Q: The target is a YybH family protein from Pantoea: MNELPVLQVIRRCDRSMTSRDYDALMQHYAEGASLMIKPRLTVTGKAAMRRAFKAIVQDKRVVEQGRMAVIERGKTALVIMETVLRYPCQQENHVETTRRATYVFRRDSDGQWRCTVDSACCPGMKPPVRM

The starting minibinder is: MKFKEYSITFSVDYFDEDGILSAENLAEVFSDYLEEIPELKEAVKEIKEGEITISIAKDDEGNLIRFSTEENWFVLYGEKEGDKFIATLYVLEN

Backbone model:
Amino acid sequence: MNELPVLQVIRRCDRSMTSRDYDALMQHYAEGASLMIKPRLTVTGKAAMRRAFKAIVQDKRVVEQGRMAVIERGKTALVIMETVLRYPCQQENHVETTRRATYVFRRDSDGQWRCTVDSACCPGMKPPVRM
Amino acid sequence: MKFKEYSITFSVDYFDEDGILSAENLAEVFSDYLEEIPELKEAVKEIKEGEITISIAKDDEGNLIRFSTEENWFVLYGEKEGDKFIATLYVLEN
């Protein structure tokens, strides 16, 4: 597979979230990484981040990847992506939300790409208008 | 995903003491770039109308600033160097 290394890391993060393996998940984050939970609410550090991810995963939602851009410059990679969150609904079963995430990854001295900023689930961002 | 890429540099004095960049200050910064970056005309307008929420996140080296307007997403990532914030603005279609 000729996929960019940061995309492989993102895929591993998704698997760790699905299996609720938070120890594995945190290996892909830098020690002082930041996670934005809400507008103007950021948690820093792996312990707080682990707690936040546990709360997020409790939903029974389906996550599908949408559009993505990966911009690699030296040892920094910026990942701009959309995800479609689909919630099972007894009446409609069609509740969908598009979320926009941006990740900053840096390549550490050991050669591993680790996330330093995880800015996802940012309420107030206008969803895309499809034509 | 298609995007356009632009360089933006501005004074670190636009950030407050907590590292927050107000919508008003961001609009002022963007007003200097309207000829170079046409998409910022919509952004400045919507910021002034109070239609936009701006999110800021940091790592050890940089600041990530995100918002969207009716037609575009904006992702601004940059770092402080001395008294300047040196950044790249990515403009993506909604």
């Amino acid at each position: 597979m000729n996929e960019l290394p940061v995309l492989q890391v993102i895929r591993r993060c998704d698997r760790s979230m699905t299996s609720r393996d938070y120890d594995a998940l945190m290996q892909h984050y830098a020690e002082g990484a930041s996670l934005m939970i809400k507008p103007r609410l950021t948690v820093t550090g792996k312990a707080a981040m682990r707690r936040a991810f546990k709360a997020i995963v409790q939903d029974k939602r389906v996550v599908e990847q949408g559009r993505m851009a990966v911009i690699e410059r030296g040892k920094t990679a910026l990942v701009i992506m959309e995800t479609v969150l689909r919630y099972p609904c007894q009446q409609e079963n069609h509740v969908e939300t598009t979320r926009r995430a941006t990740y900053v990854f840096r390549r550490d001295s050991d050669g591993q790409w680790r996330c330093t900023v995880d800015s996802a689930c940012c309420p107030g961002m206008k969803p895309p208008v499809r034509m | 995903m298609k995007f356009k890429e632009y360089s933006i540099t501005f004074s670190v004095d636009y950030f407050d003491e907590d590292g927050i960049l107000s919508a008003e200050n961001l609009a002022e910064v963007f007003s200097d770039y309207l000829e170079e970056i046409p998409e910022l005309k919509e952004a400045v307008k919507e910021i002034k109308e109070g239609e936009i929420t701006i999110s800021i996140a940091k790592d050890d080296e940089g600041n990530l600033i995100r918002f969207s307007t009716e037609e575009n997403w904006f992702v601004l990532y940059g770092e402080k160097e001395g008294d300047k914030f040196i950044a790249t603005l990515y403009v993506l279609e909604n």

A: All structures and outcomes here come from comparing computed predictions, not from measurements.

Q: How does the binder fare with phenylalanine in place of Arg66, tyrosine in place of Phe67, asparagine in place of Asp59 and serine in place of Asn94?

A: Arg66 hydrogen-bonds to target Arg100 and Ser119, Asp59 pairs with target Arg106, Asn94 bonds to target Arg100, and Phe67 has no lasting contact. The variant ranks far worse than the template, meaning the best design so far. The binder shifts and those bonds disappear, which probably contributes.

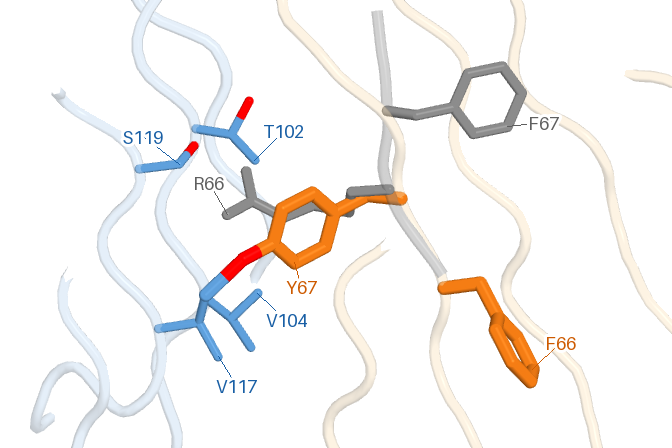
Phenylalanine in place of Arg66 and tyrosine in place of Phe67 near target Thr102 and Ser119, with old side chains gray, new ones orange and target residues blue. Throughout, dashed lines are the polar contacts of just the one model drawn; some don't hold up in repeat predictions, and the text doesn't count them.

Q: What about methionine in place of Phe3, phenylalanine in place of Leu64, leucine in place of Glu79 and tyrosine in place of Glu93?

A: On the target, Phe3 meets Ala69 and Ile71, Leu64 meets Thr102, Glu79 pairs with Arg106, and Glu93 makes a backbone bond to Arg67. This ranks far worse. No reliable placement emerges, so contacts cannot explain why.

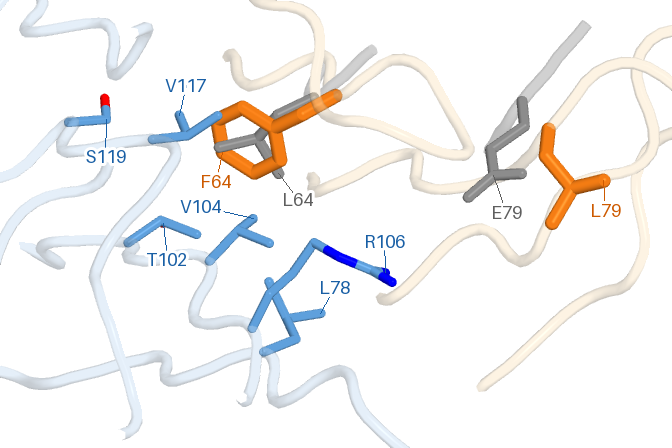
Phenylalanine in place of Leu64 and leucine in place of Glu79, with target Thr102 and Arg106.

Q: And glutamate in place of Ser68?

A: Ser68 rests against target Met125, and the replacement ranks worse. Glutamate only grazes target Arg100, while binder Glu79 loses its salt bridge to target Arg106, suggesting a cost elsewhere in the interface.

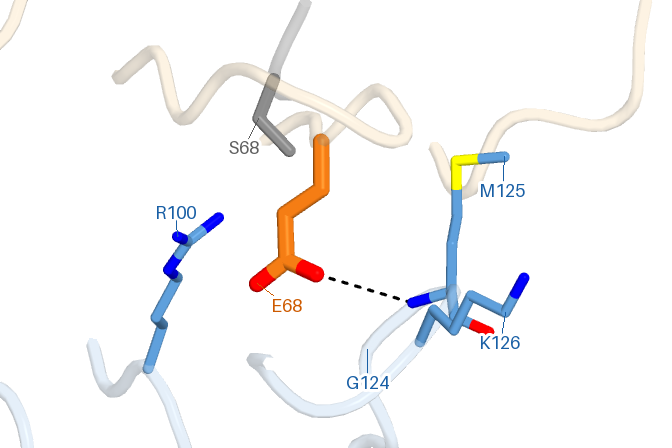
Glutamate in place of Ser68, with target Arg100 and Met125.

Q: Aspartate in place of Ser68?

A: Giving up the same serine contact again ranks worse. Aspartate forms a salt bridge with target Arg100, but binder Asp59 loses its bonds to target Arg106 and Thr116, which may outweigh that gain.

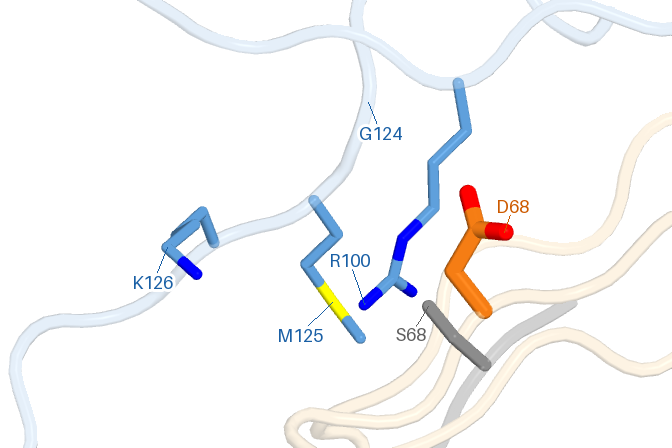
Aspartate in place of Ser68, with target Arg100 and Met125.

Q: What does tyrosine in place of Arg66 do?

A: Arg66 lies against target Thr102 while bonding to target Arg100 and Ser119. Tyrosine ranks worse. It touches target Leu78 and Thr102 in a shifted binder, without those hydrogen bonds, so ring packing seems a poor substitute for them.

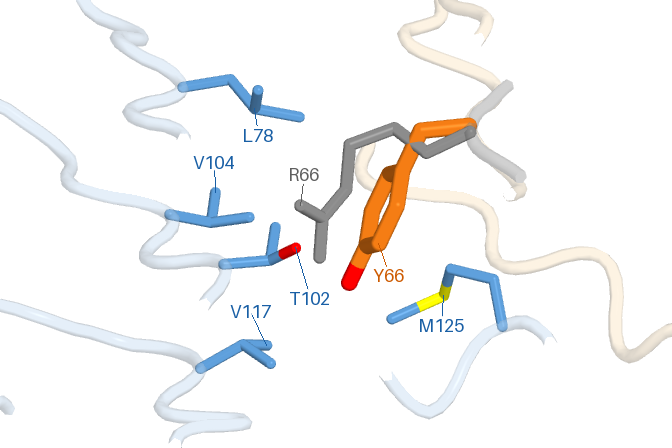
Tyrosine in place of Arg66, with target Leu78 and Thr102.

Q: How about valine in place of Glu5, arginine in place of Ala57, tyrosine in place of Lys58 and leucine in place of Glu61?

A: Glu5 and Glu61 pair with target Arg73 and Arg106 respectively, while the others skim target Val117. The ranking is worse. The binder docks differently, with Leu61 near target Ile80, perhaps because the lost salt bridges help orient it.

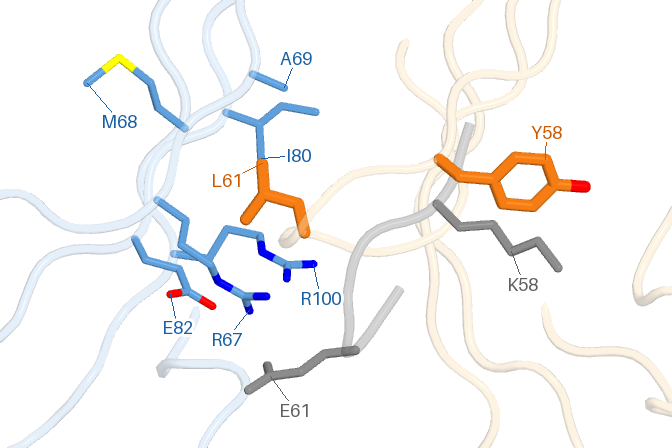
Leucine in place of Glu61 and tyrosine in place of Lys58, with target Met68 and Ile80.

Q: Glutamine in place of Leu64?

A: Leu64 sits against target Thr102. This replacement alone ranks far worse. Glutamine finds no stable partner, and the binder shifts, losing salt bridges to target Arg73 and Arg106. Nonpolar packing here probably helps seat the binder's sheet.

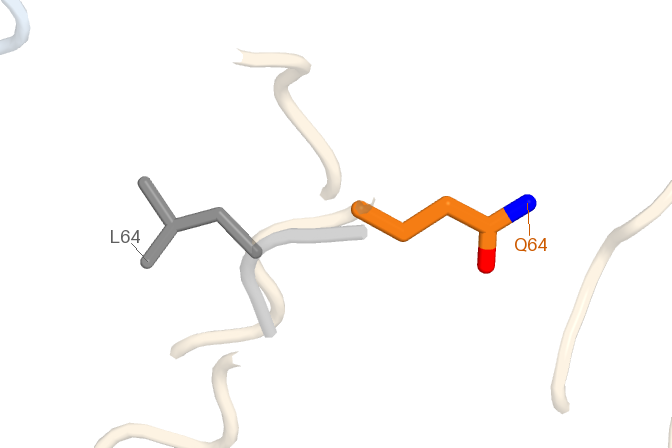
Glutamine in place of Leu64, with no target residue near enough to show.

Q: What happens with lysine in place of Glu61, glutamate in place of Ser68, phenylalanine in place of Trp73 and phenylalanine in place of Leu92?

A: On the target, Glu61 pairs with Arg106, Ser68 meets Met125, Trp73 meets Ile80 and Arg100, and Leu92 meets Ile80. The variant ranks better and becomes the template.

Lys61 still touches target Arg106, Glu68 pairs with target Arg100, Phe73 lies against that arginine, and Phe92 covers target Ala69 and Ile80. Fuller coverage of that nonpolar patch may help, but no replacement can be singled out, and Glu68 alone ranks worse.

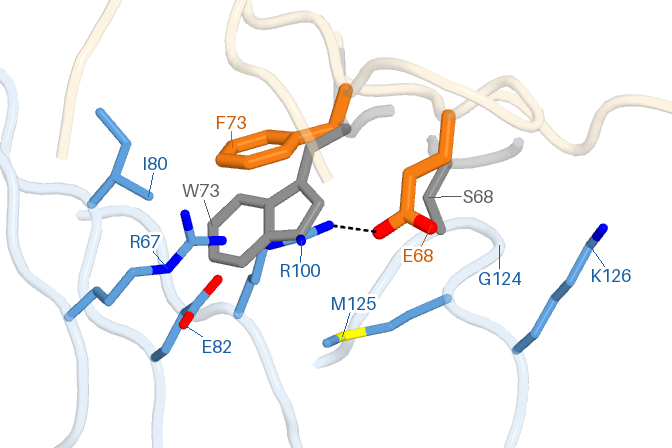
Phenylalanine in place of Trp73 and glutamate in place of Ser68, with target Ile80, Arg100 and Met125.

Q: And valine in place of Met1, isoleucine in place of Phe3, methionine in place of Leu64 and asparagine in place of Glu79?

A: Met1 nestles around target Met68 and Ile80, Phe3 meets target Ile71, Leu64 meets target Thr102 and Val104, and Glu79 pairs with target Arg106. Together the replacements rank far worse. The binder relocates, with Val1 by target Leu41, possibly because several anchors change at once.

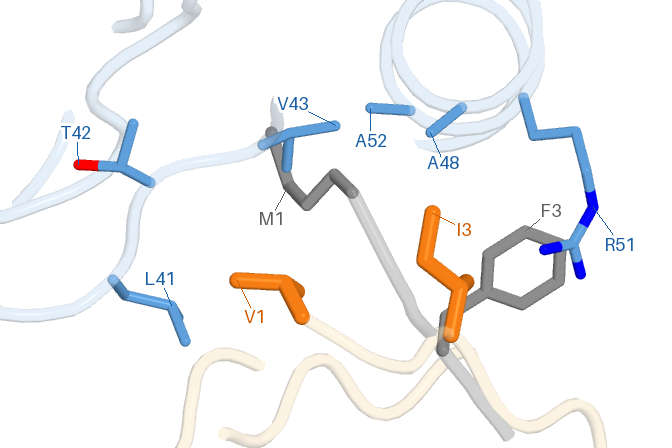
Valine in place of Met1 and isoleucine in place of Phe3, with target Leu41 and Arg51.

Q: What about glutamate in place of Arg66?

A: In this template, Arg66 bonds to target Thr102 and Ser119 and to the backbone of target Arg100 and Cys121. Glutamate ranks better and is carried forward. It keeps hydrogen bonds to target Thr102 and Ser119, which neither aromatic replacement makes. Its negative charge may also suit this arginine-rich target face.

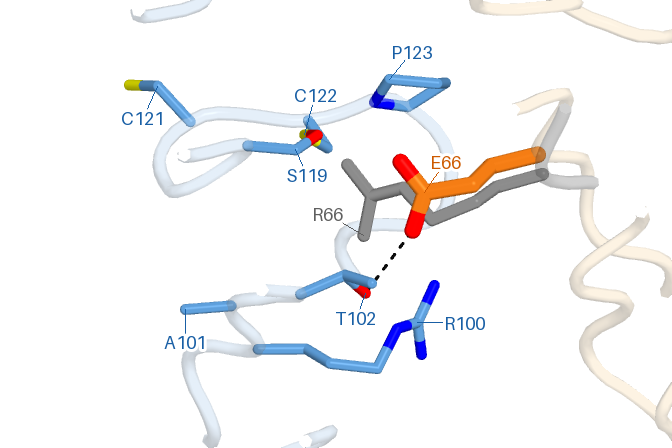
Glutamate in place of Arg66, with target Arg100, Thr102 and Ser119.

Q: Alanine in place of Ser55?

A: Ser55 touches target Met36 and Pro123. The ranking is about the same, so the template stays. Alanine meets target Met36 and Pro39, suggesting that the hydroxyl is dispensable.

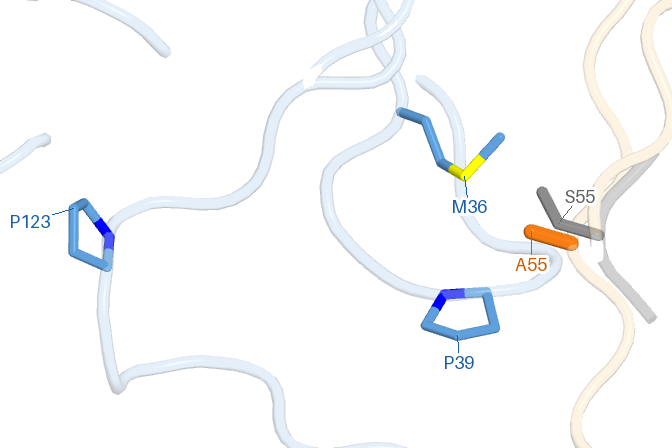
Alanine in place of Ser55, with target Met36, Pro39 and Pro123.

Q: How does glutamine in place of Glu68 compare?

A: Glu68 pairs with target Arg100 and touches target Gly124. Glutamine ranks about level and is not kept. It retains both partners, with a hydrogen bond replacing the salt bridge, so the charge appears unnecessary.

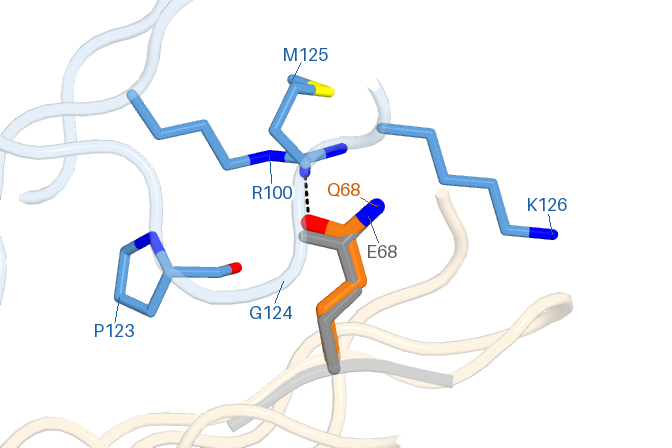
Glutamine in place of Glu68, with target Arg100 and Gly124.

Q: What of asparagine in place of Phe3, tyrosine in place of Lys58, aspartate in place of Tyr90 and isoleucine in place of Glu93?

A: Phe3 and Tyr90 cover target Ile71, and Tyr90 also reaches target Leu78. Lys58 and Glu93 make backbone bonds to target Ser34 and Arg67 respectively. The variant ranks far worse and cannot be placed reliably. Putting polar groups against a nonpolar patch is a plausible but unconfirmed cause.

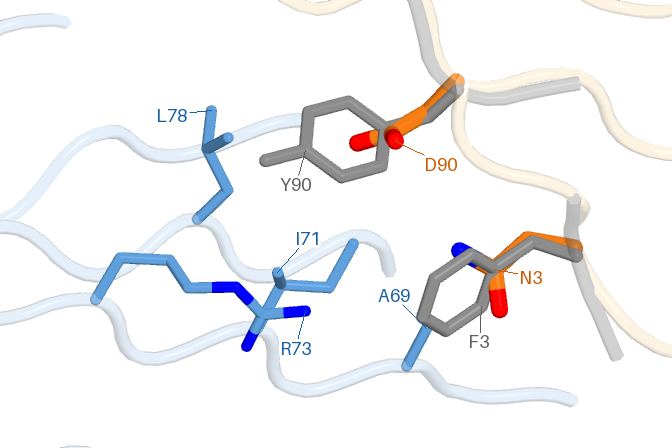
Aspartate in place of Tyr90 and asparagine in place of Phe3, overlaid on the template's placement by target Ile71 and Leu78.

Q: Tryptophan in place of Phe92?

A: Phe92 covers target Ala69 and Ile80. Tryptophan ranks worse. It reaches target Arg67, Met68 and Ile80, while binder Met1 loses its packing and backbone bond with target Met68. The larger ring probably crowds Met1 out.

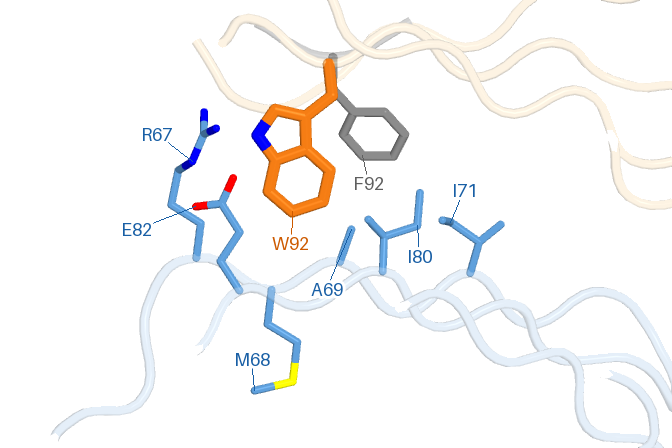
Tryptophan in place of Phe92, with target Arg67, Met68 and Ile80.

Q: And isoleucine in place of Glu68?

A: Glu68 holds the salt bridge to target Arg100. The ranking hardly changes, and the template stands. Isoleucine leans on target Met125 instead, again suggesting that the bridge is optional.

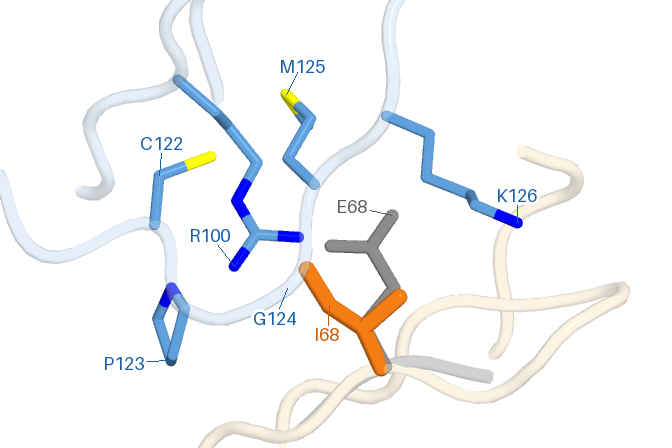
Isoleucine in place of Glu68, with target Arg100 and Met125.

Q: How about tryptophan in place of Met1, arginine in place of Lys61, leucine in place of Gly62 and aspartate in place of Glu68?

A: Met1 shares a backbone bond with target Met68, Lys61 and, faintly, Gly62 touch target Arg106, and Glu68 pairs with target Arg100. This combination ranks far worse. The binder reorients, with Trp1 by target Val104 and Asp68 paired with target Arg73. The added bulk may not fit the original arrangement.

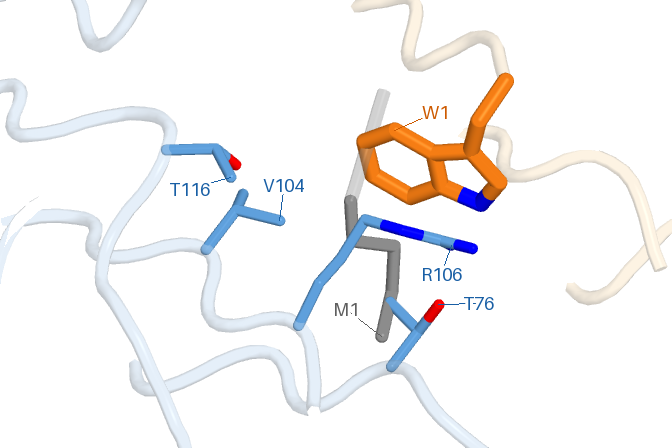
Tryptophan in place of Met1, with target Thr76, Val104 and Arg106.

Q: Tyrosine in place of Ile54?

A: Ile54 has no consistent target partner. The variant ranks about the same and is not kept. Tyrosine touches target Arg40 and makes a backbone bond to it, perhaps offset by binder Thr53 and Ser55 leaving target Pro123.

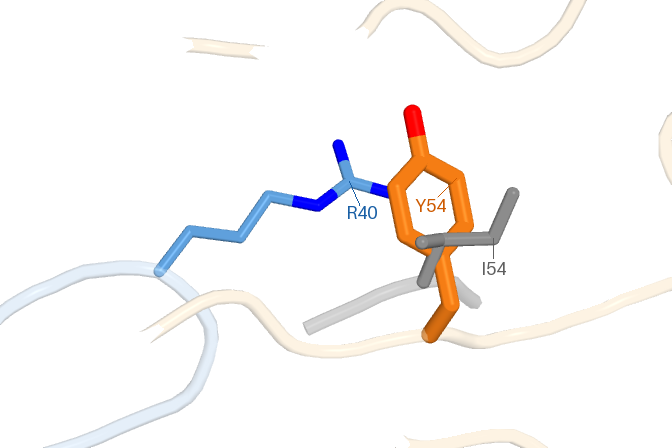
Tyrosine in place of Ile54, with target Arg40.

Q: Which design ranks best overall?

A: The template carrying Lys61, Glu66, Glu68, Phe73 and Phe92, which ranks better than the start and has a confidently predicted interface: MKFKEYSITFSVDYFDEDGILSAENLAEVFSDYLEEIPELKEAVKEIKEGEITISIAKDDKGNLIEFETEENFFVLYGEKEGDKFIATLYVFEN

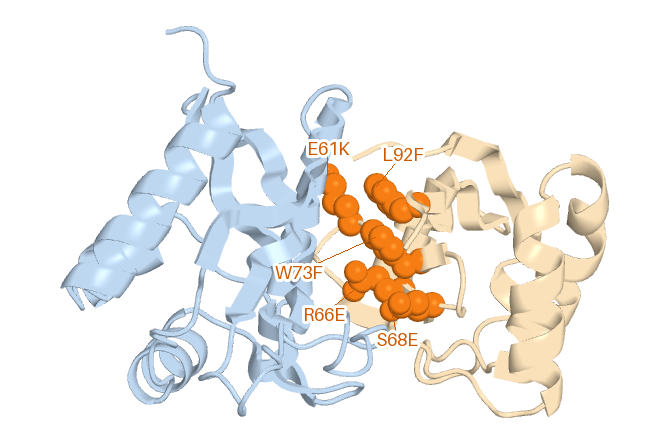
The final complex, with the target pale blue, the binder pale orange and side chains that differ from the start as orange spheres.

Q: What does this target want from a binder?

A: The predictions favor nonpolar side chains laid across the target's strands: Leu64 on target Thr102 and Val104, Phe3 and Tyr90 around target Ile71, and Met1 and Phe92 over target Ala69 and Ile80. They also favor Glu66 hydrogen-bonding to target Thr102 and Ser119, with acids at binder positions 5, 59 and 79 facing target Arg73 and Arg106. Single replacements support the choices at 64, 66 and 92, while the rest are inferred from contacts and grouped changes.

Binder positions 54, 55 and, in the final template, 68 appear tolerant. The predictions argue against glutamine at 64, aromatic rings at 66 and tryptophan at 92, and, less certainly, against stripping away the other nonpolar or acidic anchors.